# Designing a minibinder for a Helicobacter DUF2018 protein

The target is a DUF2018 family protein from Helicobacter.

Target sequence: MRDYSELEIFEGNPLDKWNDIIFHASKKLSKKELERLLELLALLETFIEKEDLEEKFESFAKALRIDEELQQKIESRKTDIVIQSMANILSGNE

Starting binder: SLEDKTVAYVFFFANYLLKTGQASERNFGYLFEALIKYYERQLKKAEGDEEKVAKIKEDYKEDYAELTRLKEEAFALQQ

Predicted structure:
């Protein structure tokens, strides 16, 4: 295993790395991934509206402000999303 | 370039998952996918150059083994 520990790439957090990847990938790969994320968001919002869950979701979001366990779950899910997004871009890299 | 940093990104996230206790079959699956696709691209670029192909295959075996080790360590710590 090559030692990358001295490189700046091992500093920072997942979002910093995602930003590096999305802004340095080809326009084609970045556009495809950004569009995938927007489409997923639209699908989720449509599902929430169609299932009449808007009030429940708003209550859930408000509870996030004071619920540290939920905050931790959201951070963990953000990490999972970042890794999937990074893999989509890096796997399609030319 | 981003291509030159692909393996380093894979290992950054593998180590992050290990240290934070967030490893899962799914997120390591994405890391393996990125690694495998990277080496597939390197092999295609080196097609016809036997010395480069041999080196790439050796590097792949080393990186695959190390990613596997990190995954196993991460799951052991999360038990």

All structures and binding changes here are computational predictions, not observations.

## L31V and E66L

Q: What do L31V in the binder's helix 2 and E66L in helix 3 do to the starting design, our first template?

A: The mutant is far less likely to bind, by the model, and the template stays. L31 rests against target I83 and E66 against target M1. Shorter valine might leave a gap, but the mutant cannot be placed reliably, so the cause is unclear.

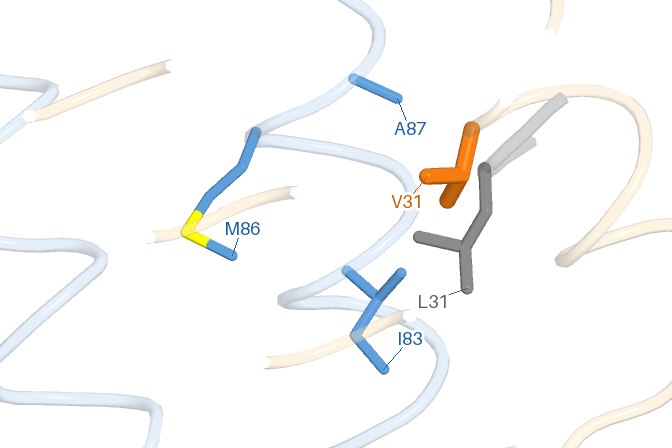
L31V near target I83, M86 and A87, with the old side chain gray, the new one orange and target residues blue. Only one of the repeated predictions is pictured each time, with dashes for its possible hydrogen bonds; only those that persist from model to model count as bonds in the text.

## E3S and Y16E

Q: How does helix 1 take E3S and Y16E?

A: The pair is predicted to be tolerated, with no gain to carry forward. S3 loses E3's hydrogen bond to target N93. E16 keeps the tyrosine's contact with target P14 but not T79, while binder Q22 shifts its hydrogen bonding to target S76 and D80. The lost contacts seem dispensable or compensated.

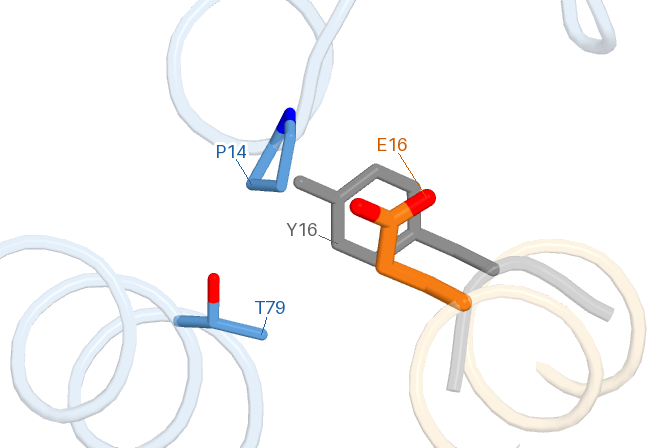
Y16E with target P14 and T79.

## N27F and E33Q

Q: What follows from N27F and E33Q in helix 2?

A: This is a poorer predicted binder, so neither change is kept. N27 hydrogen-bonds to target D80 and touches I83, while E33 only grazes target S91. Phenylalanine cannot make that bond, a possible cause, though the mutant's position is too uncertain to tell.

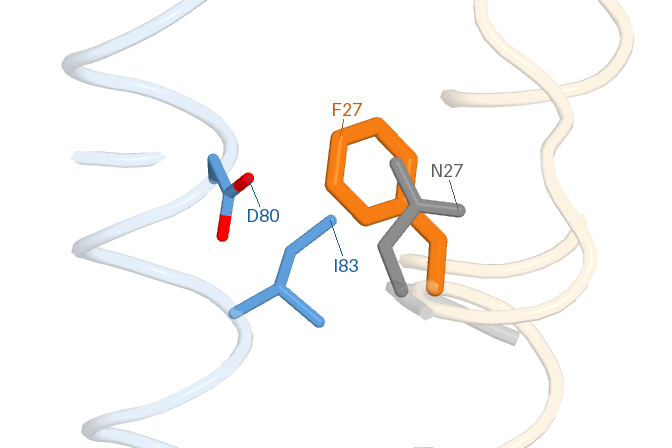
N27F with target D80 and I83.

## K5P, F11Y and K37D

Q: What about K5P and F11Y in helix 1, with K37D in helix 2?

A: The mutant ranks worse and is set aside. In the template, K5 brushes target I9, F11 meets target M1 and F10, and K37 lies against target S91. Proline may disturb the helix, but without a dependable modelled complex no single change can be blamed.

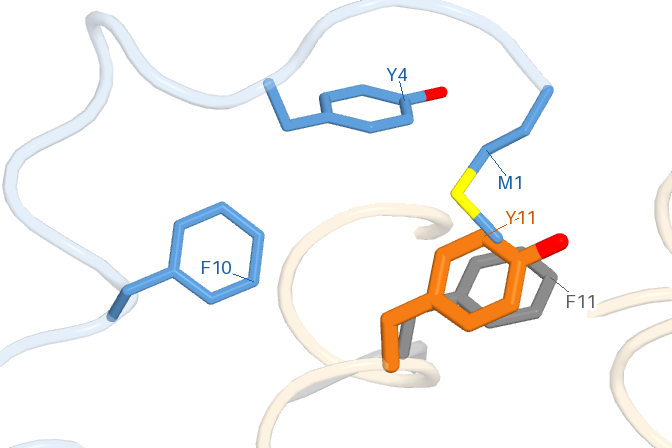
F11Y with target M1, Y4 and F10.

## T6I and A34V

Q: Where do T6I in helix 1 and A34V in helix 2 lead?

A: They give a far better predicted binder, which becomes the template. I6 keeps threonine's contact with target L90, and V34 reaches L90 as well as the A87 that alanine touched. Added hydrophobic bulk plausibly encloses that leucine from both helices, though the credit cannot be divided. Binder K5 and Y9 also gain polar bonds to target D20, while E3 and R41 lose hydrogen bonds to target N93.

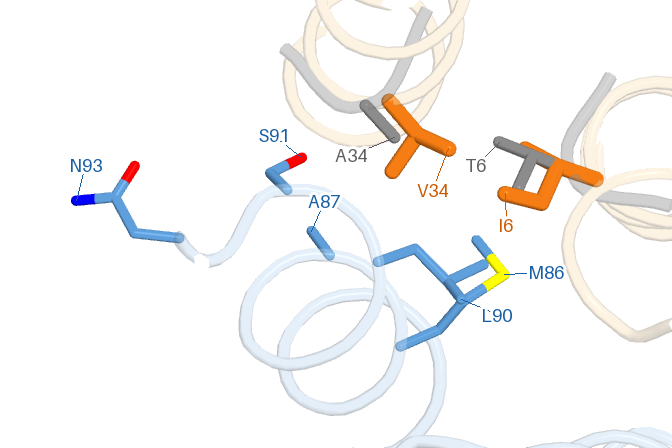
A34V and T6I with target M86, A87, L90, S91 and N93.

## E3Q, F13M and D63L

Q: How do E3Q and F13M in helix 1 fare with D63L in helix 3?

A: The mutant ranks about level, and the template stands. Neither residue at position 3 holds the target. M13 retains the phenylalanine's contacts with target P14, K17, I83 and M86, missing only V82, so a flexible hydrophobic chain apparently serves here. L63 gives up the salt bridge to target R2 at no evident net cost.

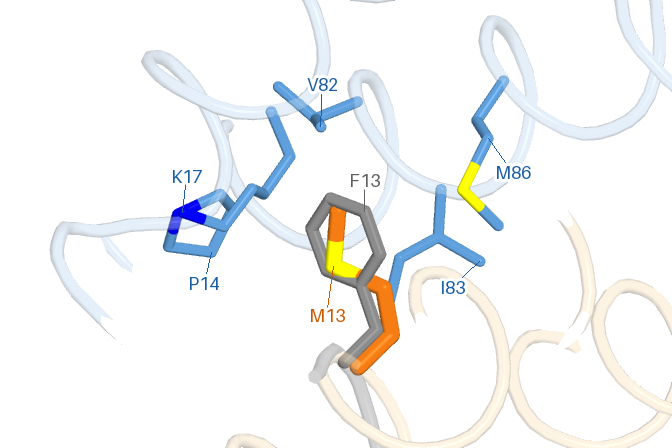
F13M with target P14, K17, V82, I83 and M86.

## N27D, E33Q and Y38K

Q: What happens when helix 2 receives N27D, E33Q and Y38K?

A: The combination is predicted to be advantageous, and all three enter the template. Q33 adds a hydrogen bond to target S91, which glutamate merely touched. D27 stays against target I83 but swaps the hydrogen bond to D80 for a close approach of like charges, normally unfavorable. Position 38 makes no lasting contact either way. The new bond may help, but the contacts only partly explain the gain.

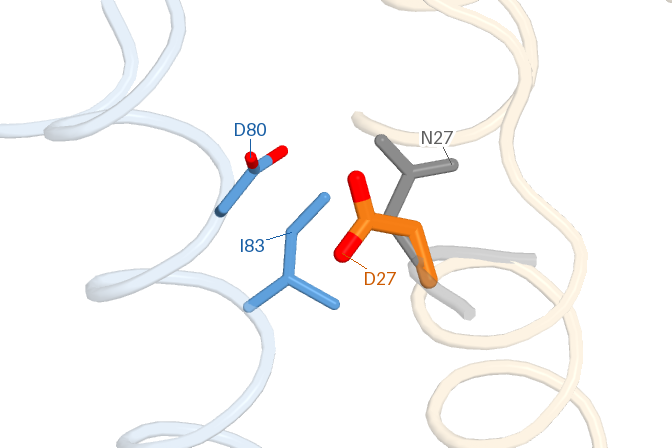
N27D with target D80 and I83.

## I6L and Y30F

Q: What comes of I6L in helix 1 and Y30F in helix 2?

A: The mutant is less likely to bind, by the model, and is dropped. L6 still meets target L90. F30 still covers target I83, Q84 and A87, but lacks the hydroxyl that bonded to Q84. Either that loss or leucine's different branching could be responsible.

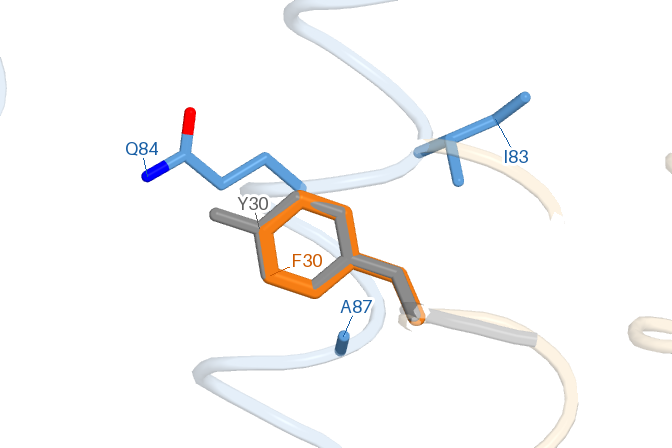
Y30F with target I83, Q84 and A87.

## Q22L and E66K

Q: What is the effect of Q22L, in the loop after helix 1, with E66K in helix 3?

A: The pair is predicted to be damaging, leaving the template as it was. Q22 hydrogen-bonds to target S76, including its backbone, whereas L22 can only lean against it. K66 loses glutamate's contact with target M1. The loop may need a polar anchor, although either change could contribute.

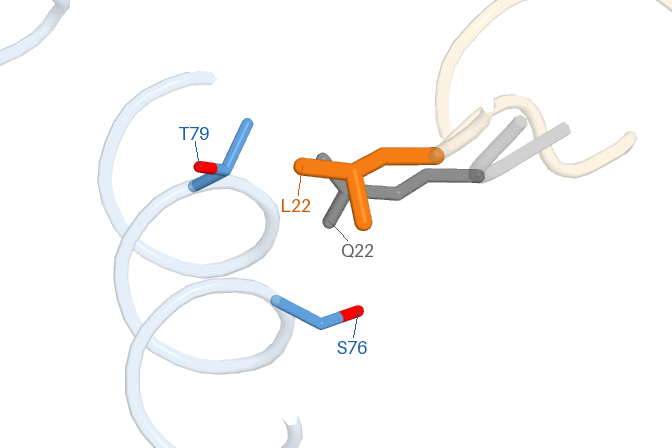
Q22L with target S76 and T79.

## L18K and Y30L

Q: How does the template respond to L18K in helix 1 and Y30L in helix 2?

A: The mutant is more likely to bind, by the model, and takes over as template. Position 18 stays clear of the target. L30 keeps the contacts with target I83, Q84 and A87 without tyrosine's hydrogen bond, so that bond is not essential, and its loss alone may not explain the Y30F mutant. Leucine may fit better, or K18 may help indirectly through solvent exposure.

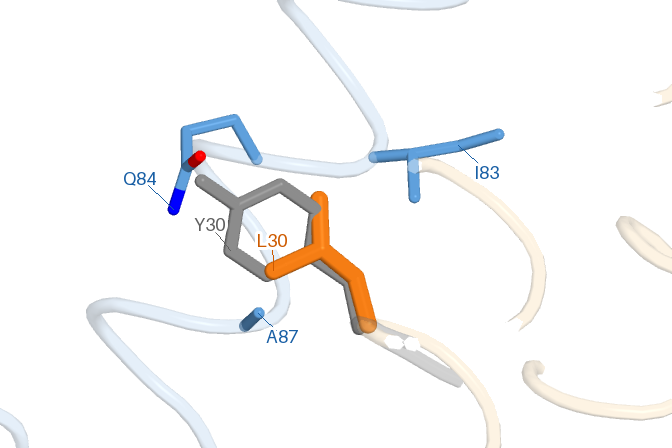
Y30L with target I83, Q84 and A87.

## F12L and K37R

Q: What do we get from F12L in helix 1 and K37R in helix 2?

A: We get a much poorer predicted binder and keep the template. F12 spans target F10, G12, N13 and K17, but L12 reaches only F10 and K17, and binder F11 also loses target F10. R37 adds hydrogen bonds to target N93 and the S91 backbone. Lost ring coverage of the target's loop is the likelier cause.

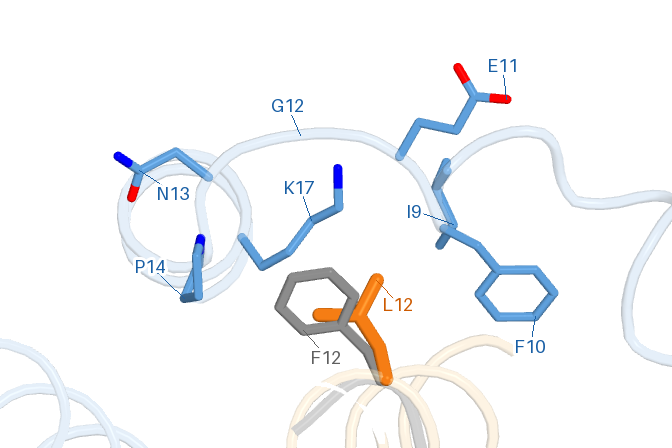
F12L with target I9, F10, E11, G12, N13, P14 and K17.

## F12W, F13W and R26L

Q: What about F12W and F13W in helix 1, joined by R26L in helix 2?

A: This mutant ranks far worse and is discarded. W12 leaves target F10 and G12, touching P14 and bonding to the E11 backbone instead. W13 keeps the phenylalanine's partners, while L26 loses arginine's hydrogen bond to target Q84. The larger rings may crowd the interface, but the lost bond is also a candidate.

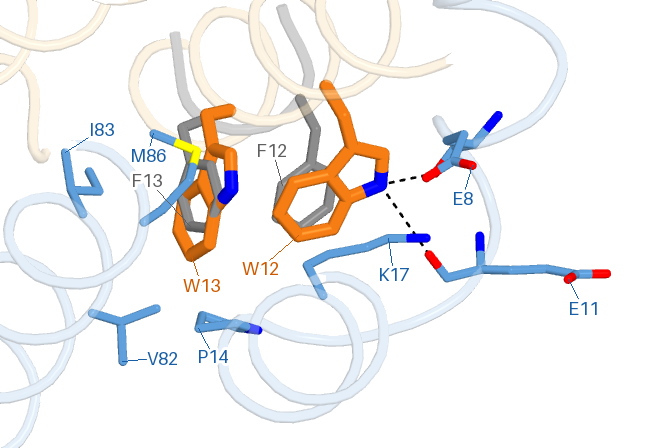
F12W and F13W with target E8, E11, P14, K17, V82, I83 and M86.

## F11Y and Q22K

Q: How do F11Y in helix 1 and Q22K in the loop compare with the template?

A: They make binding less likely, by the model, and are not retained. Y11 keeps target F10 and adds Y4. K22 hardly reaches target S76, losing glutamine's hydrogen bonds there and its contact with T79. Together with Q22L, this suggests the loop needs glutamine's bonding, though F11Y has also appeared in a poorer mutant before.

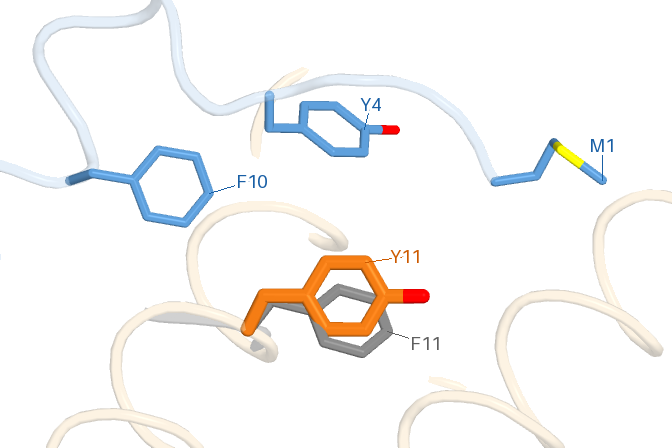
F11Y with target M1, Y4 and F10.

## L2F and R26Y

Q: What do L2F in helix 1 and R26Y in helix 2 bring?

A: The predicted binder is neither better nor poorer, so the template remains. F2 covers target I21, H24, A25 and L90 just as leucine does, and Y26 preserves the hydrogen bond to target Q84. Each replacement seems to do its predecessor's job.

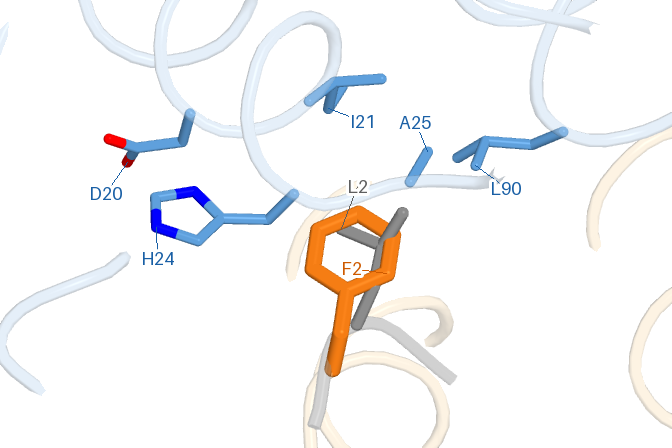
L2F with target D20, I21, H24, A25 and L90.

## Y9F, R26L and Y39L

Q: What results from Y9F in helix 1, with R26L and Y39L in helix 2?

A: The set is predicted to be severely damaging and is left behind. The binder shifts on the target. Y9 lies along target I9, K17, D20 and I21, whereas F9 keeps only K17 and moves to W18, V82, I83 and M86. L26 and L39 lose hydrogen bonds to target Q84 and R2, respectively. These polar groups may together hold the binder in register.

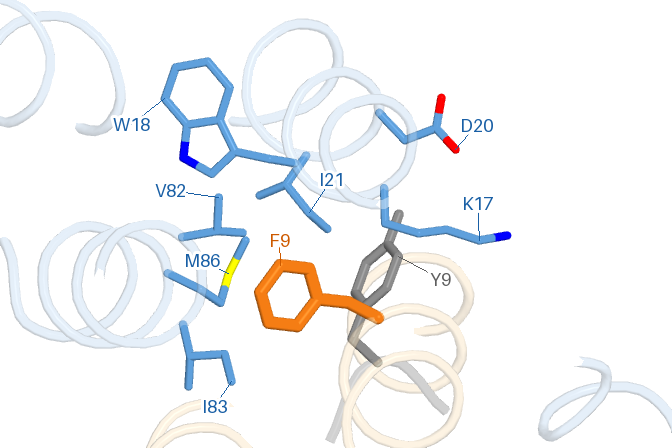
Y9F with target K17, W18, D20, I21, V82, I83 and M86.

## K5M, E62H and D63Q

Q: Where does K5M in helix 1, with E62H and D63Q in helix 3, leave us?

A: The ranking is essentially unchanged, and so is the template. M5 touches target I9 as lysine does, and H62 firms up a faint contact with target M1. Q63 trades the salt bridge with target R2 for a bond to its backbone and a contact with Y4. The target's N-terminus seems to accept several arrangements.

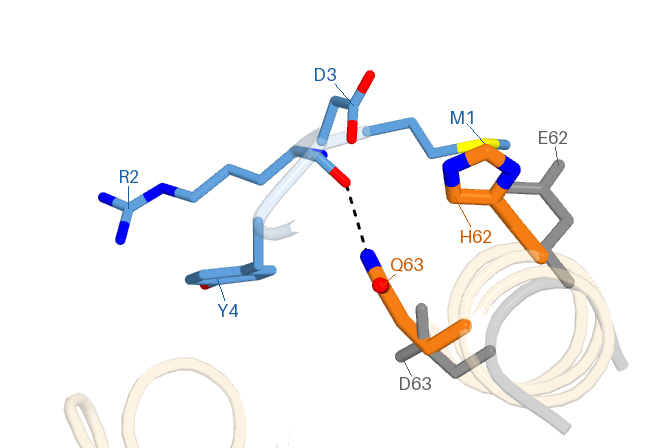
D63Q and E62H with target M1, R2, D3 and Y4.

## F11L and K37H

Q: How do F11L in helix 1 and K37H in helix 2 fare?

A: They are predicted to be tolerated, without displacing the template. L11 keeps target F10 and picks up Y4, which binder V7 and A8 release. H37 rests against target S91 as lysine does. Neither original side chain appears essential.

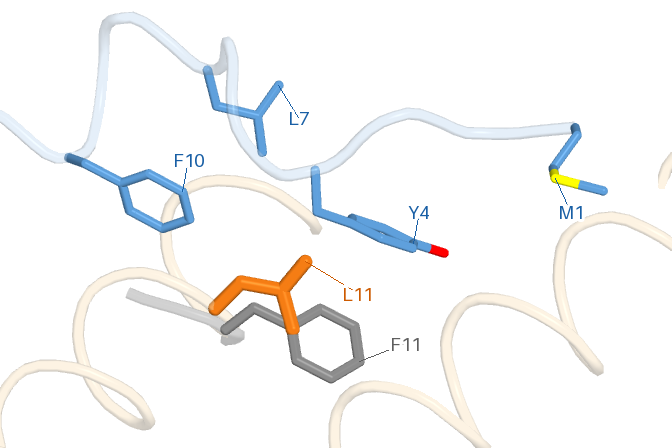
F11L with target M1, Y4, L7 and F10.

## K5N and L30P

Q: What is the outcome of K5N in helix 1 and L30P in helix 2?

A: The mutant is a far poorer predicted binder and is not adopted. N5 still touches target I9. P30 keeps target I83 but loses Q84 and A87, and binder R26 loses its bond to Q84. Proline lacks a backbone amide hydrogen and probably distorts helix 2, though asparagine also favors helices less than lysine.

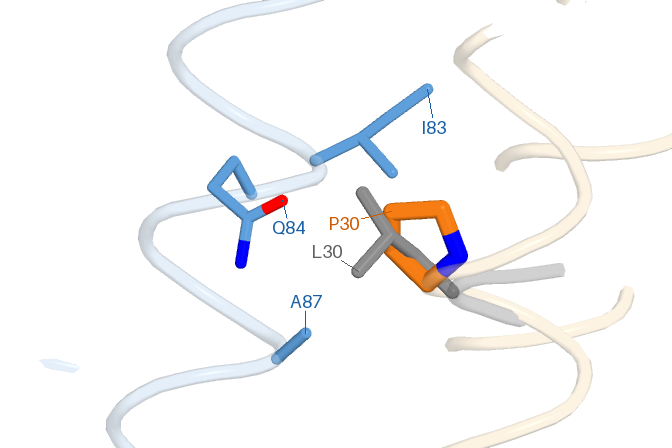
L30P with target I83, Q84 and A87.

## What the target wants

The best design is the L18K and Y30L mutant, which also carries T6I, A34V, N27D, E33Q and Y38K. It ranks far better than the start, with a confidently modelled interface.

Final binder: SLEDKIVAYVFFFANYLKKTGQASERDFGLLFQVLIKKYERQLKKAEGDEEKVAKIKEDYKEDYAELTRLKEEAFALQQ

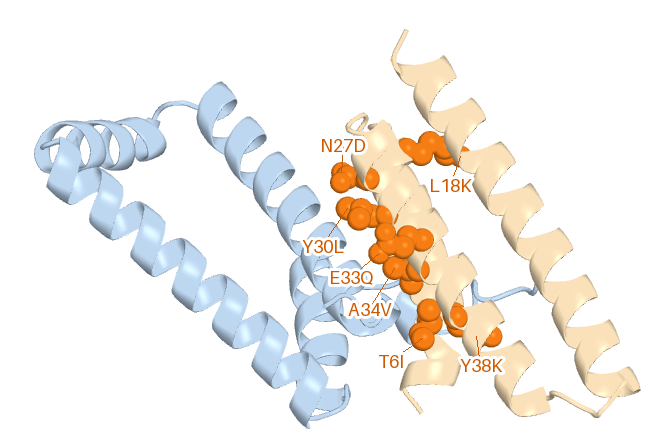
The final complex, with the target pale blue, the binder pale orange and side chains that differ from the start as orange spheres.

Since changes always come in groups, advice on single positions is inference. The predictions favor a hydrophobic center: binder I6 and V34 around target L90, L30 over target I83 and A87, and leucine or phenylalanine at position 2 against target I21. They favor phenylalanine at binder position 12 along the target's loop, phenylalanine or methionine at 13 between target P14 and M86, and tyrosine at 9 beside target K17 and D20.

Around that center, they favor hydrogen bonds from binder Q22 to target S76, Q33 to target S91, and arginine or tyrosine at 26 to target Q84. Binder positions 3 and 63 look permissive. They disfavor proline in the binder's helices, leucine at 12, paired tryptophans at 12 and 13, and stripping the hydrogen-bonding groups from positions 9, 22, 26 and 39.